# Substitutions in a minibinder against a Streptomyces STAS domain-containing protein

The target was a STAS domain-containing protein from Streptomyces.

Target sequence: MTLTARPGRDEVTRLCAELGAAPPGDVVCEVGAVAPADLAAVDALARLKLAAGRRGHRIRFHGAGPELRALLLLTGLDGPLGNP

Starting binder sequence: SDRELRRLLRAAKRARRTVKPIIARHERDHEAAGGNAGPADHVEIVTRLKRFHRRVRAAIFFLALYLGEDPDD

A model of the two together, with the target as the first chain:
Amino acid sequence: MTLTARPGRDEVTRLCAELGAAPPGDVVCEVGAVAPADLAAVDALARLKLAAGRRGHRIRFHGAGPELRALLLLTGLDGPLGNP
Amino acid sequence: SDRELRRLLRAAKRARRTVKPIIARHERDHEAAGGNAGPADHVEIVTRLKRFHRRVRAAIFFLALYLGEDPDD
Repeated sequence: MTLTARPGRDEVTRLCAELGAAPPGDVVCEVGAVAPADLAAVDALARLKLAAGRRGHRIRFHGAGPELRALLLLTGLDGPLGNP
Repeated sequence: SDRELRRLLRAAKRARRTVKPIIARHERDHEAAGGNAGPADHVEIVTRLKRFHRRVRAAIFFLALYLGEDPDD
């Protein structure tokens, strides 16, 4: 699973619908294309994590660039979102 | 330098303005789902965002005081 550069509500909704069609399990979500690295991007990851968790999926984020990783550290969400 | 600190103050003000509605939306979504404590992820994420918001407000206060600027704008 791969997020686009500017993940919005519509992309999070679409990805959650795709997860809803699959059996529960572990999912790796690539976030290397996410730009700009801002609080909206961090929120999109959080929304996806929560929506996936409600559907029984354990989601991990991978490939965060240095700016997004720094923002995850500043917000304290690096741990809850799987140390992307 | 004062220029770098002013950039940081502006960034912190943007963060304060942006994160408050994000927290409120997560709380509303939780209540709409029945108000149960929900999965540990929800509680932890909201707790971390609220802590960040408090830290950002504190940073704005001290930067504005140091720079002689208004913390509220």

All structures and binding effects described here were computed rather than measured, and would need experimental confirmation.

## Central positions on the binder helices

After the binder substitutions I22L, R25W and F52I, the first mutant was predicted to bind far more loosely than the starting design. On binder helix 1, I22 had rested against target L39 and D43, and R25 had formed a salt bridge with target D43. On helix 2, F52 had covered target L39, L74 and T75. The mutant could not be placed reliably, so the loss of the charge pair could not be separated from the reshaping of the nonpolar contacts. The starting sequence remained the working design.

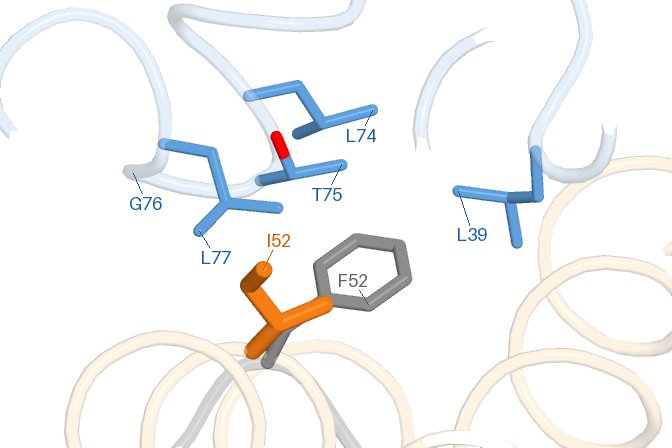
Binder F52I near target L39, L74 and T75, with the old side chain in gray, the new one in orange and target residues in blue. The close-ups each come from a single predicted structure, whose polar contacts are dashed; only those that persist from model to model count as bonds in the text.

Predicted affinity after I45W alone was greatly reduced. Binder I45, on helix 2, had sat among target A46, L50 and L77. No dependable binding mode emerged with tryptophan, suggesting that this nonpolar site had too little room for an indole ring.

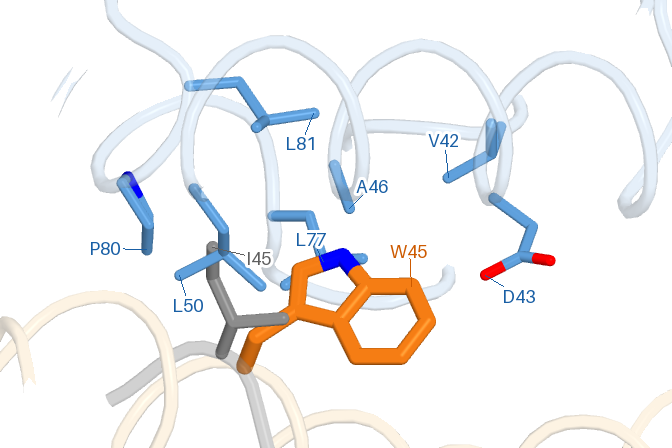
Binder I45W among target A46, L50 and L77.

Grafting R25Y, R48T and F52Q onto the working design greatly loosened its modelled grip. Binder R48, on helix 2, had hydrogen-bonded to the backbone of target G76 while lying along target G76, L77 and P80. The mutant shortened this side chain and also gave up the charge of binder R25 and the ring of binder F52. Its position on the target was uncertain, and any of the three changes could have been responsible.

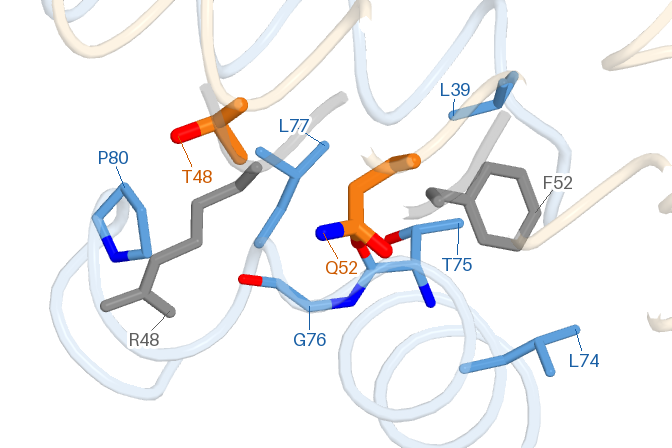
Binder R48T and F52Q beside target L39, L74, T75, G76, L77 and P80.

With H26L, the computed affinity rose sharply. Binder H26, on helix 1, had hydrogen-bonded to target D43 and touched target A46. Leucine gave up the hydrogen bond and lay against target A46 and R47. Elsewhere, binder A33 reached target R54, while binder I45 lost contact with target A46. The alanine methyl group and the aliphatic stem of arginine probably suited leucine better than a polar ring, which is costly to remove from water. H26L was carried forward into the working design.

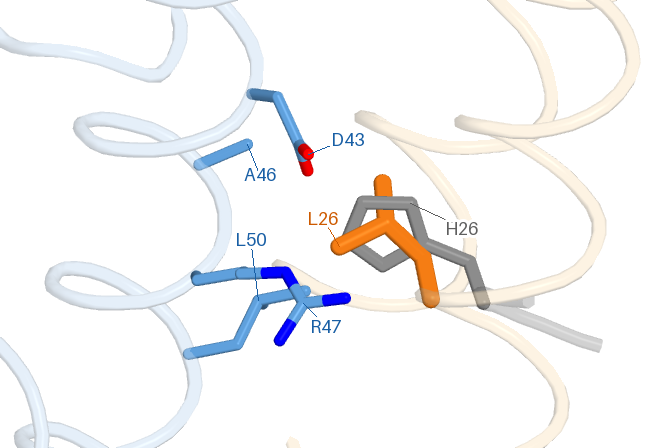
Binder H26L beside target D43, A46, R47 and L50.

## The periphery and the charged contacts

The binding prediction for A33E, H42L and R55M was a large loss. Binder E33 kept alanine's contact with target R54 and added a salt bridge. On helix 2, L42 pressed against target L50, which histidine had only grazed, and M55 remained at the fringe of target L74. Binder L49 gained contact with target T75, while binder R25 no longer lay against target R47. These mostly added contacts did not explain the loss.

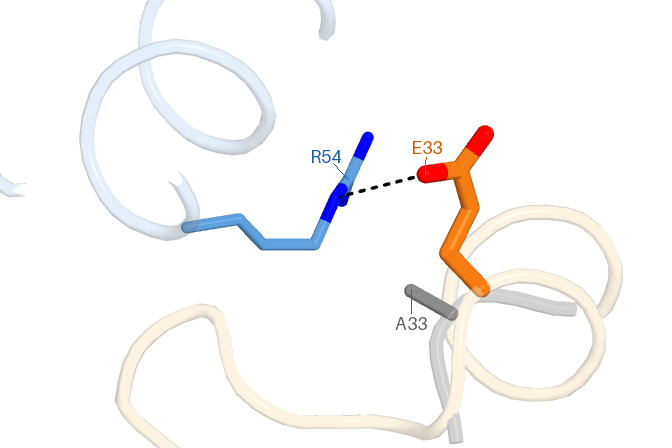
Binder A33E beside target R54.

G68D brought essentially no predicted change from the working design and was not retained. Neither glycine nor aspartate at this binder loop position made a lasting contact with the target, consistent with the neutral result.

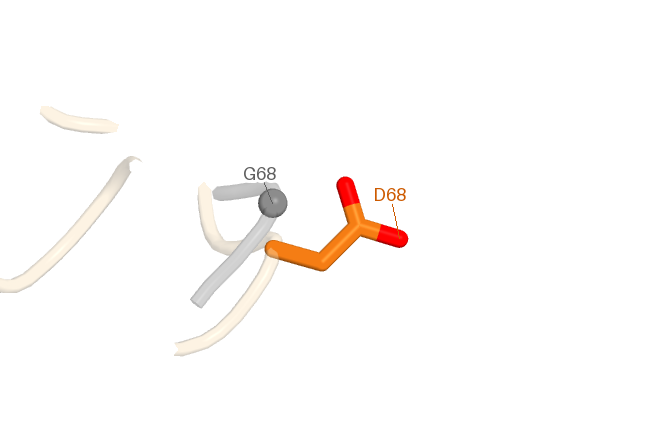
Binder G68D, with no target residue close enough to be drawn.

After D29E, I45M and R48E, the binder was expected to bind far more loosely. Binder D29, on helix 1, had formed a salt bridge with target R47, binder I45 had contacted target L50 and L77, and binder R48 had bonded to the backbone of target G76. No reliable complex was obtained. Glutamate cannot replace arginine as a hydrogen-bond donor, which was one possible cause, but the longer side chains at binder positions 29 and 45 could also have contributed.

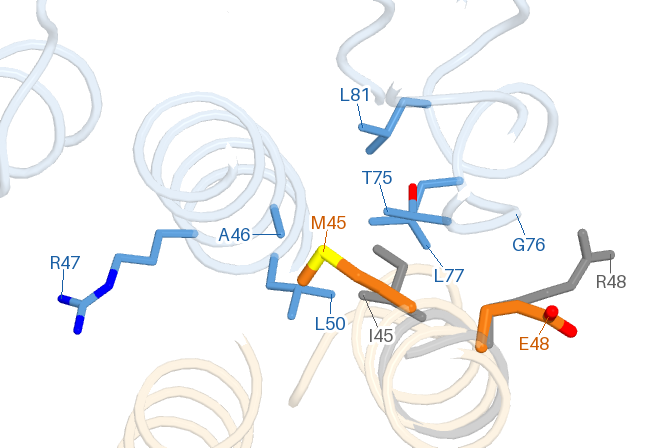
Binder I45M and R48E, laid onto the earlier design's pose, near target L50, G76 and L77.

Modelled affinity after D29I alone was much reduced. The salt bridge from binder D29 to target R47 disappeared, and isoleucine only brushed target R47 and R54. A carboxylate appeared to suit this positively charged patch far better than a branched hydrocarbon did.

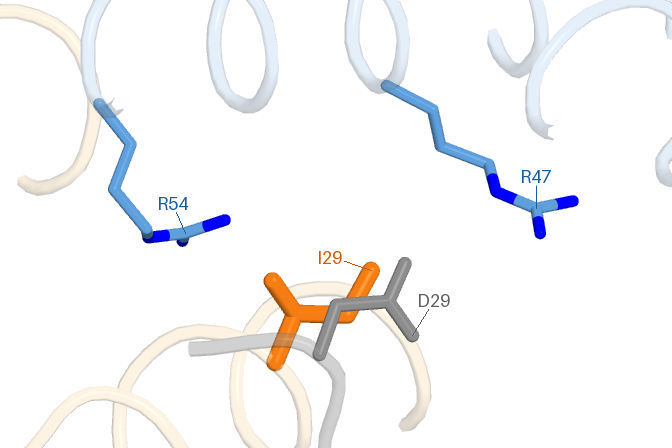
Binder D29I near target R47 and R54.

Introducing R25E, D29W and R48S into the working design greatly weakened its predicted hold. At binder position 25, the salt bridge with target D43 gave way to bridges with target R9 and R47. Binder W29 traded aspartate's charge pair for contact with target L50, A51 and R54. Binder S48 still bonded to the backbone of target G76 but no longer reached target L77 or P80. Binder L26 also lost its contacts with target A46 and R47, while binder L49 gained target T75. The new interactions apparently failed to make up for those they displaced.

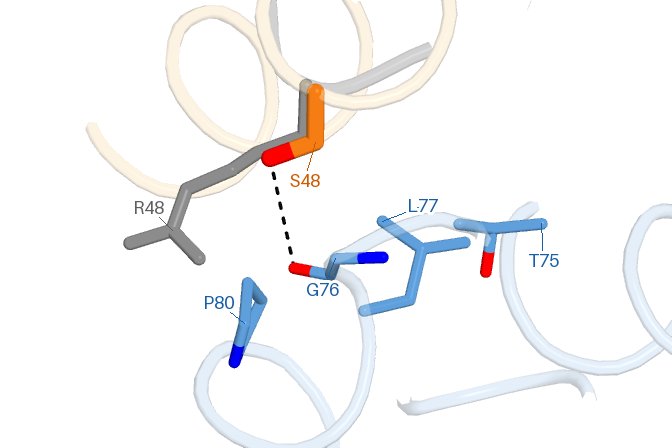
Binder R48S near target T75, G76, L77 and P80.

With D41L, the predicted affinity fell. Binder D41, on helix 2, had only skimmed target K49 and L50, whereas leucine settled against both and against target P80. Binder R25 meanwhile lost its packing against target R47. Removing a negative charge near target K49 may have cost more than the added nonpolar contact returned.

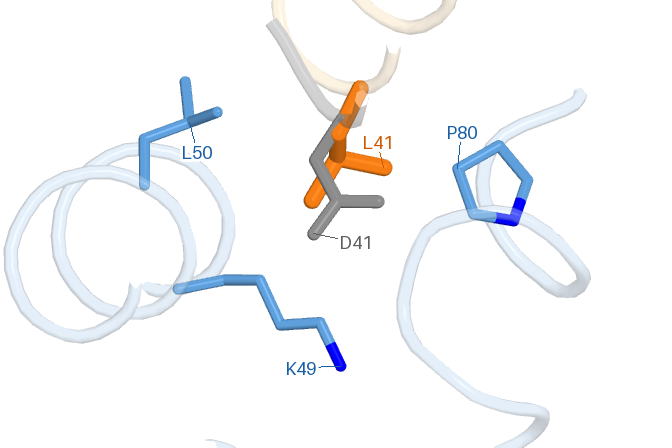
Binder D41L beside target K49, L50 and P80.

The computed result for R25Q, R48H and R55F was a loss in binding. Binder Q25 stayed against target R47 but lacked the salt bridge to target D43. Binder H48 preserved the backbone hydrogen bond and the contacts with target G76 and L77, yet fell short of target P80. Binder F55 lost arginine's marginal contact with target L74, and binder L26 parted from target A46. The missing salt bridge was a plausible contributor, though its effect was not isolated.

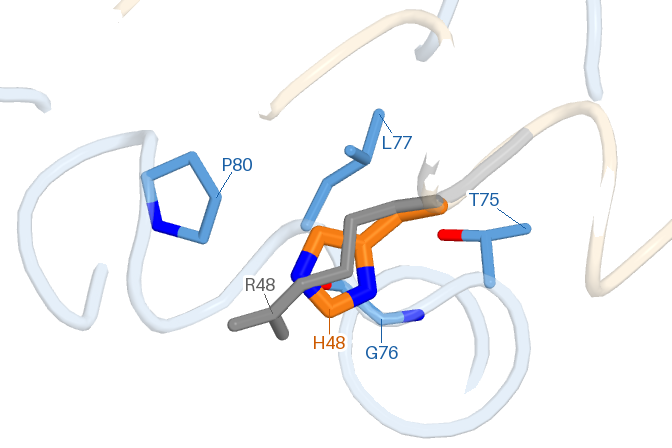
Binder R48H near target T75, G76, L77 and P80.

## Positions around target L39 and L50

A15R left predicted binding about level with the working design and was not kept. On binder helix 1, arginine lay against target L39, which alanine had scarcely reached. The extra contact at this edge brought no evident benefit.

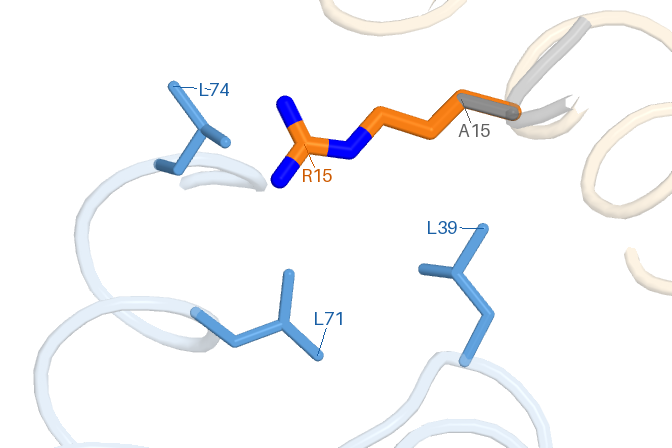
Binder A15R near target L39, L71 and L74.

After H42L alone, the binder was predicted to bind much more loosely. Leucine again turned a glancing contact with target L50 into closer packing, so the contacts offered no explanation. The substitution was nevertheless sufficient for a large loss and might have accounted for the result of the earlier triple mutant that contained it.

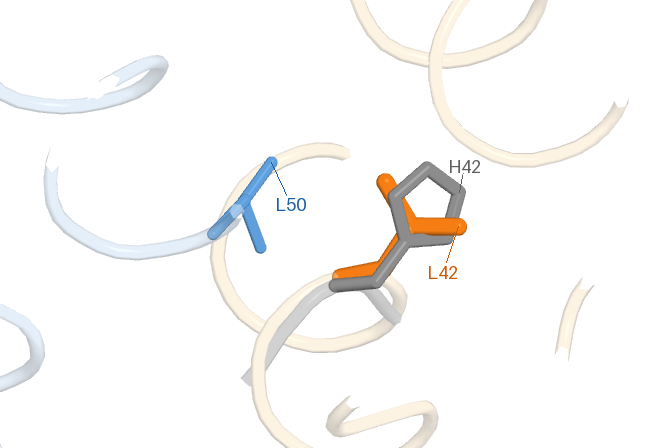
Binder H42L beside target L50.

Expected affinity after T18I, L26Y and D41S was greatly reduced. Binder I18, on helix 1, touched target L39 as threonine had, and binder S41 only grazed target L50. Binder Y26 hydrogen-bonded to the side chain and backbone of target D43 and lay against target R47 and L50, without leucine's contact with target A46. Binder H42 and I45 gained target L50 and A46, respectively, while binder I22 and A33 lost target L39 and R54. The bulky phenol may have shifted the helices, although the other substitutions could not be excluded as causes.

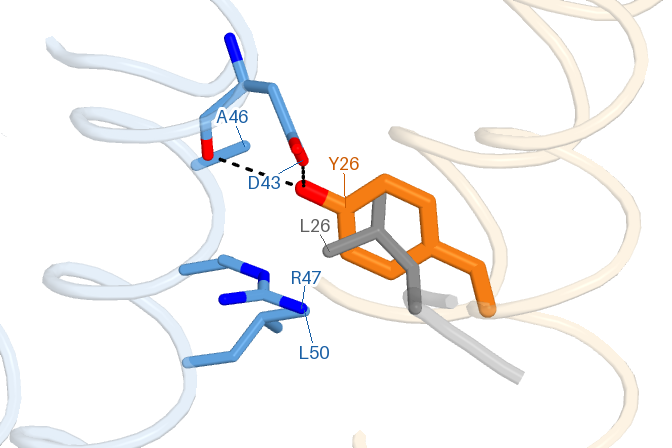
Binder L26Y beside target D43, A46, R47 and L50.

Placing F52S in the working design severely loosened its computed grip. Binder F52 had rested on target L74 and T75, and the serine mutant had no well-defined position on the target. A small hydroxyl side chain presumably could not replace the nonpolar surface buried by the ring.

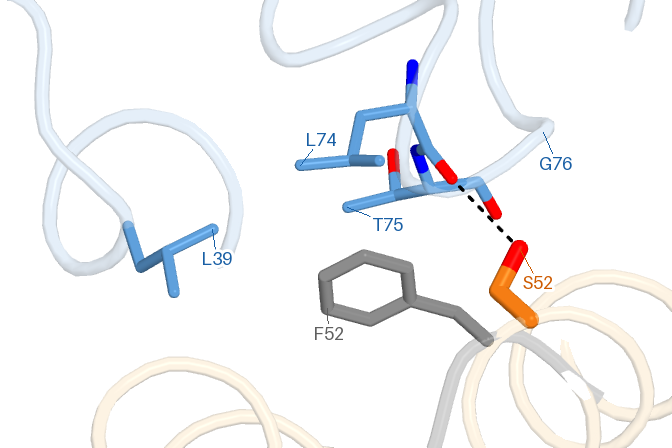
Binder F52S near target L39, L74, T75 and G76.

## The two helices and the C-terminal loop

The binding prediction for A33E, H53R and P71D was a loss. Binder E33 again added a salt bridge to the existing contact with target R54. Binder positions 53, on helix 2, and 71, in the loop, made no persistent target contact before or after substitution. The contacts left the loss unexplained, but an added salt bridge again did not ensure a better design.

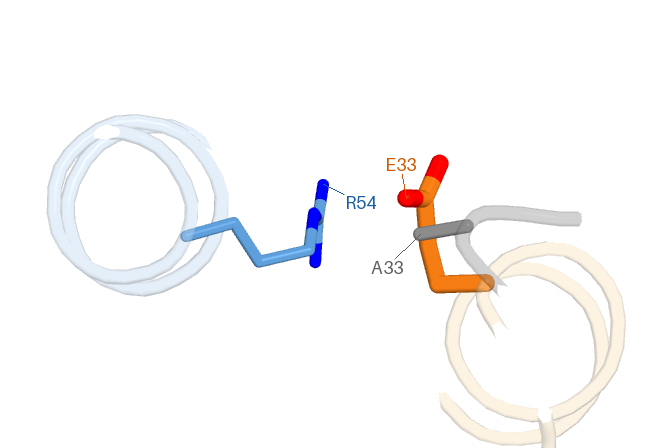
Binder A33E next to target R54.

With R25Y, A33Q and R55M, the modelled affinity fell steeply. Binder Y25 hydrogen-bonded to target R47 but gave up the charge pair with target D43. Binder Q33 remained against target R54, and binder M55 hardly reached target L74. Binder D29 gained a salt bridge with target R54 and binder H42 met target L50, but binder L26 came away from target A46 and R47. As in the mutant containing R25E, disruption around binder positions 25 and 26 may have outweighed the additions.

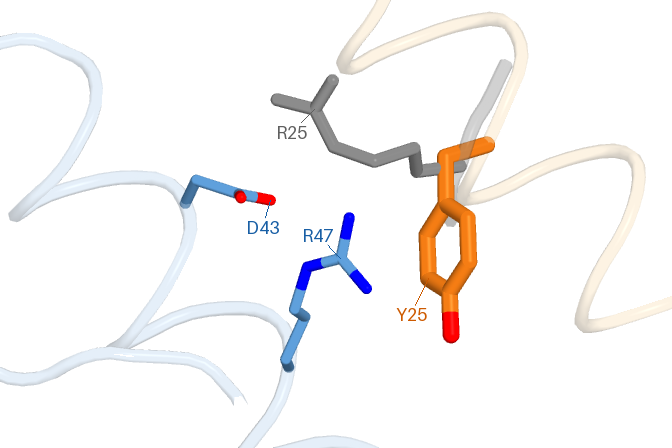
Binder R25Y near target D43 and R47.

L49Q was a large predicted regression from the working design. Binder L49, on helix 2, had lain against target L77, and the glutamine mutant yielded no trustworthy complex. An amide was probably a poor substitute in this leucine-to-leucine contact, where it would shed water without a ready hydrogen-bond partner.

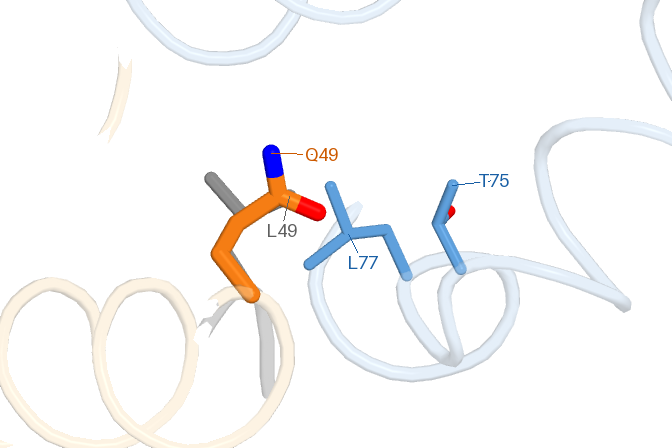
Binder L49Q near target T75 and L77.

After E4R, T18V and P71V, the binder was predicted to bind more tightly, and all three substitutions were kept. Binder V18 touched target L39 as threonine had, while binder positions 4, on helix 1, and 71 stayed out of steady contact. Exchanging a hydroxyl for a methyl group of similar size may have suited the target leucine, but the contacts did not reveal which substitution was responsible.

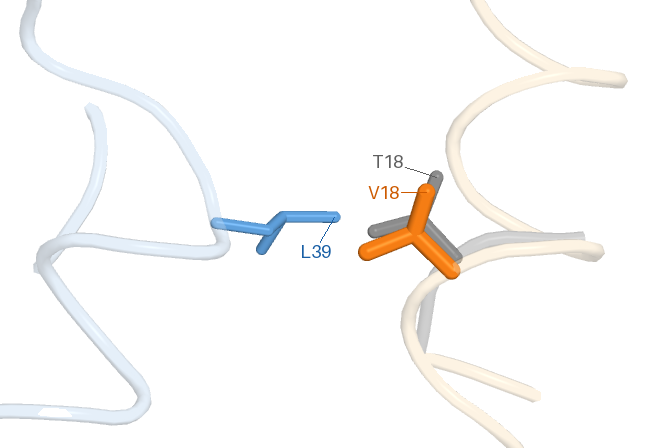
Binder T18V beside target L39.

## The complete interface

The best design carried E4R, T18V, H26L and P71V, and was predicted to bind far better than the starting design.

Final binder sequence: SDRRLRRLLRAAKRARRVVKPIIARLERDHEAAGGNAGPADHVEIVTRLKRFHRRVRAAIFFLALYLGEDVDD

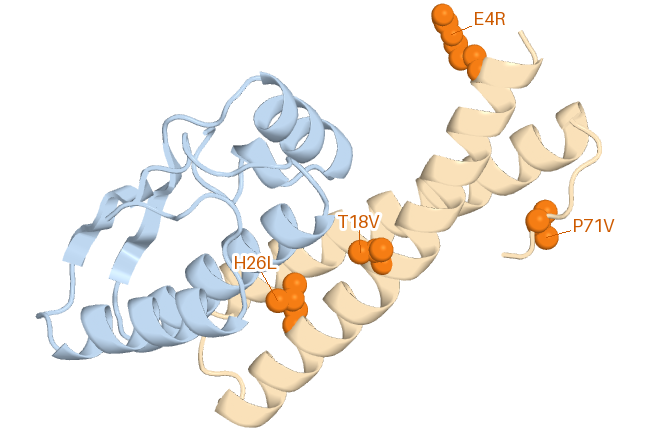
The final complex, with the target in pale blue, the binder in pale orange and side chains that differ from the start as orange spheres.

The predictions favored a closely fitted nonpolar core spread over both binder helices. On helix 1, V18 and I22 met target L39, and L26 lay against target A46 and R47. This leucine was the only substitution that improved the design on its own. On helix 2, the preferred residues were isoleucine at 45 against target L50 and L77, leucine at 49 against target L77, and phenylalanine at 52 against target L39, L74 and T75.

Around that core, the predictions favored binder D29 paired with target R47. They also supported keeping binder R25 for target D43, despite the nearby positive charges of target R9 and R47, and binder R48 for the backbone of target G76 and the surface of target L77 and P80. Both binder arginines, however, were changed only alongside other residues.

The predictions argued against tryptophan at binder position 45, polar replacements at 49 or 52, and aliphatic replacements for binder D29, D41 or H42. Extra contacts at the rim did not reliably help, so the favored approach was to preserve the existing charge pairs and match the nonpolar core in both size and chemistry.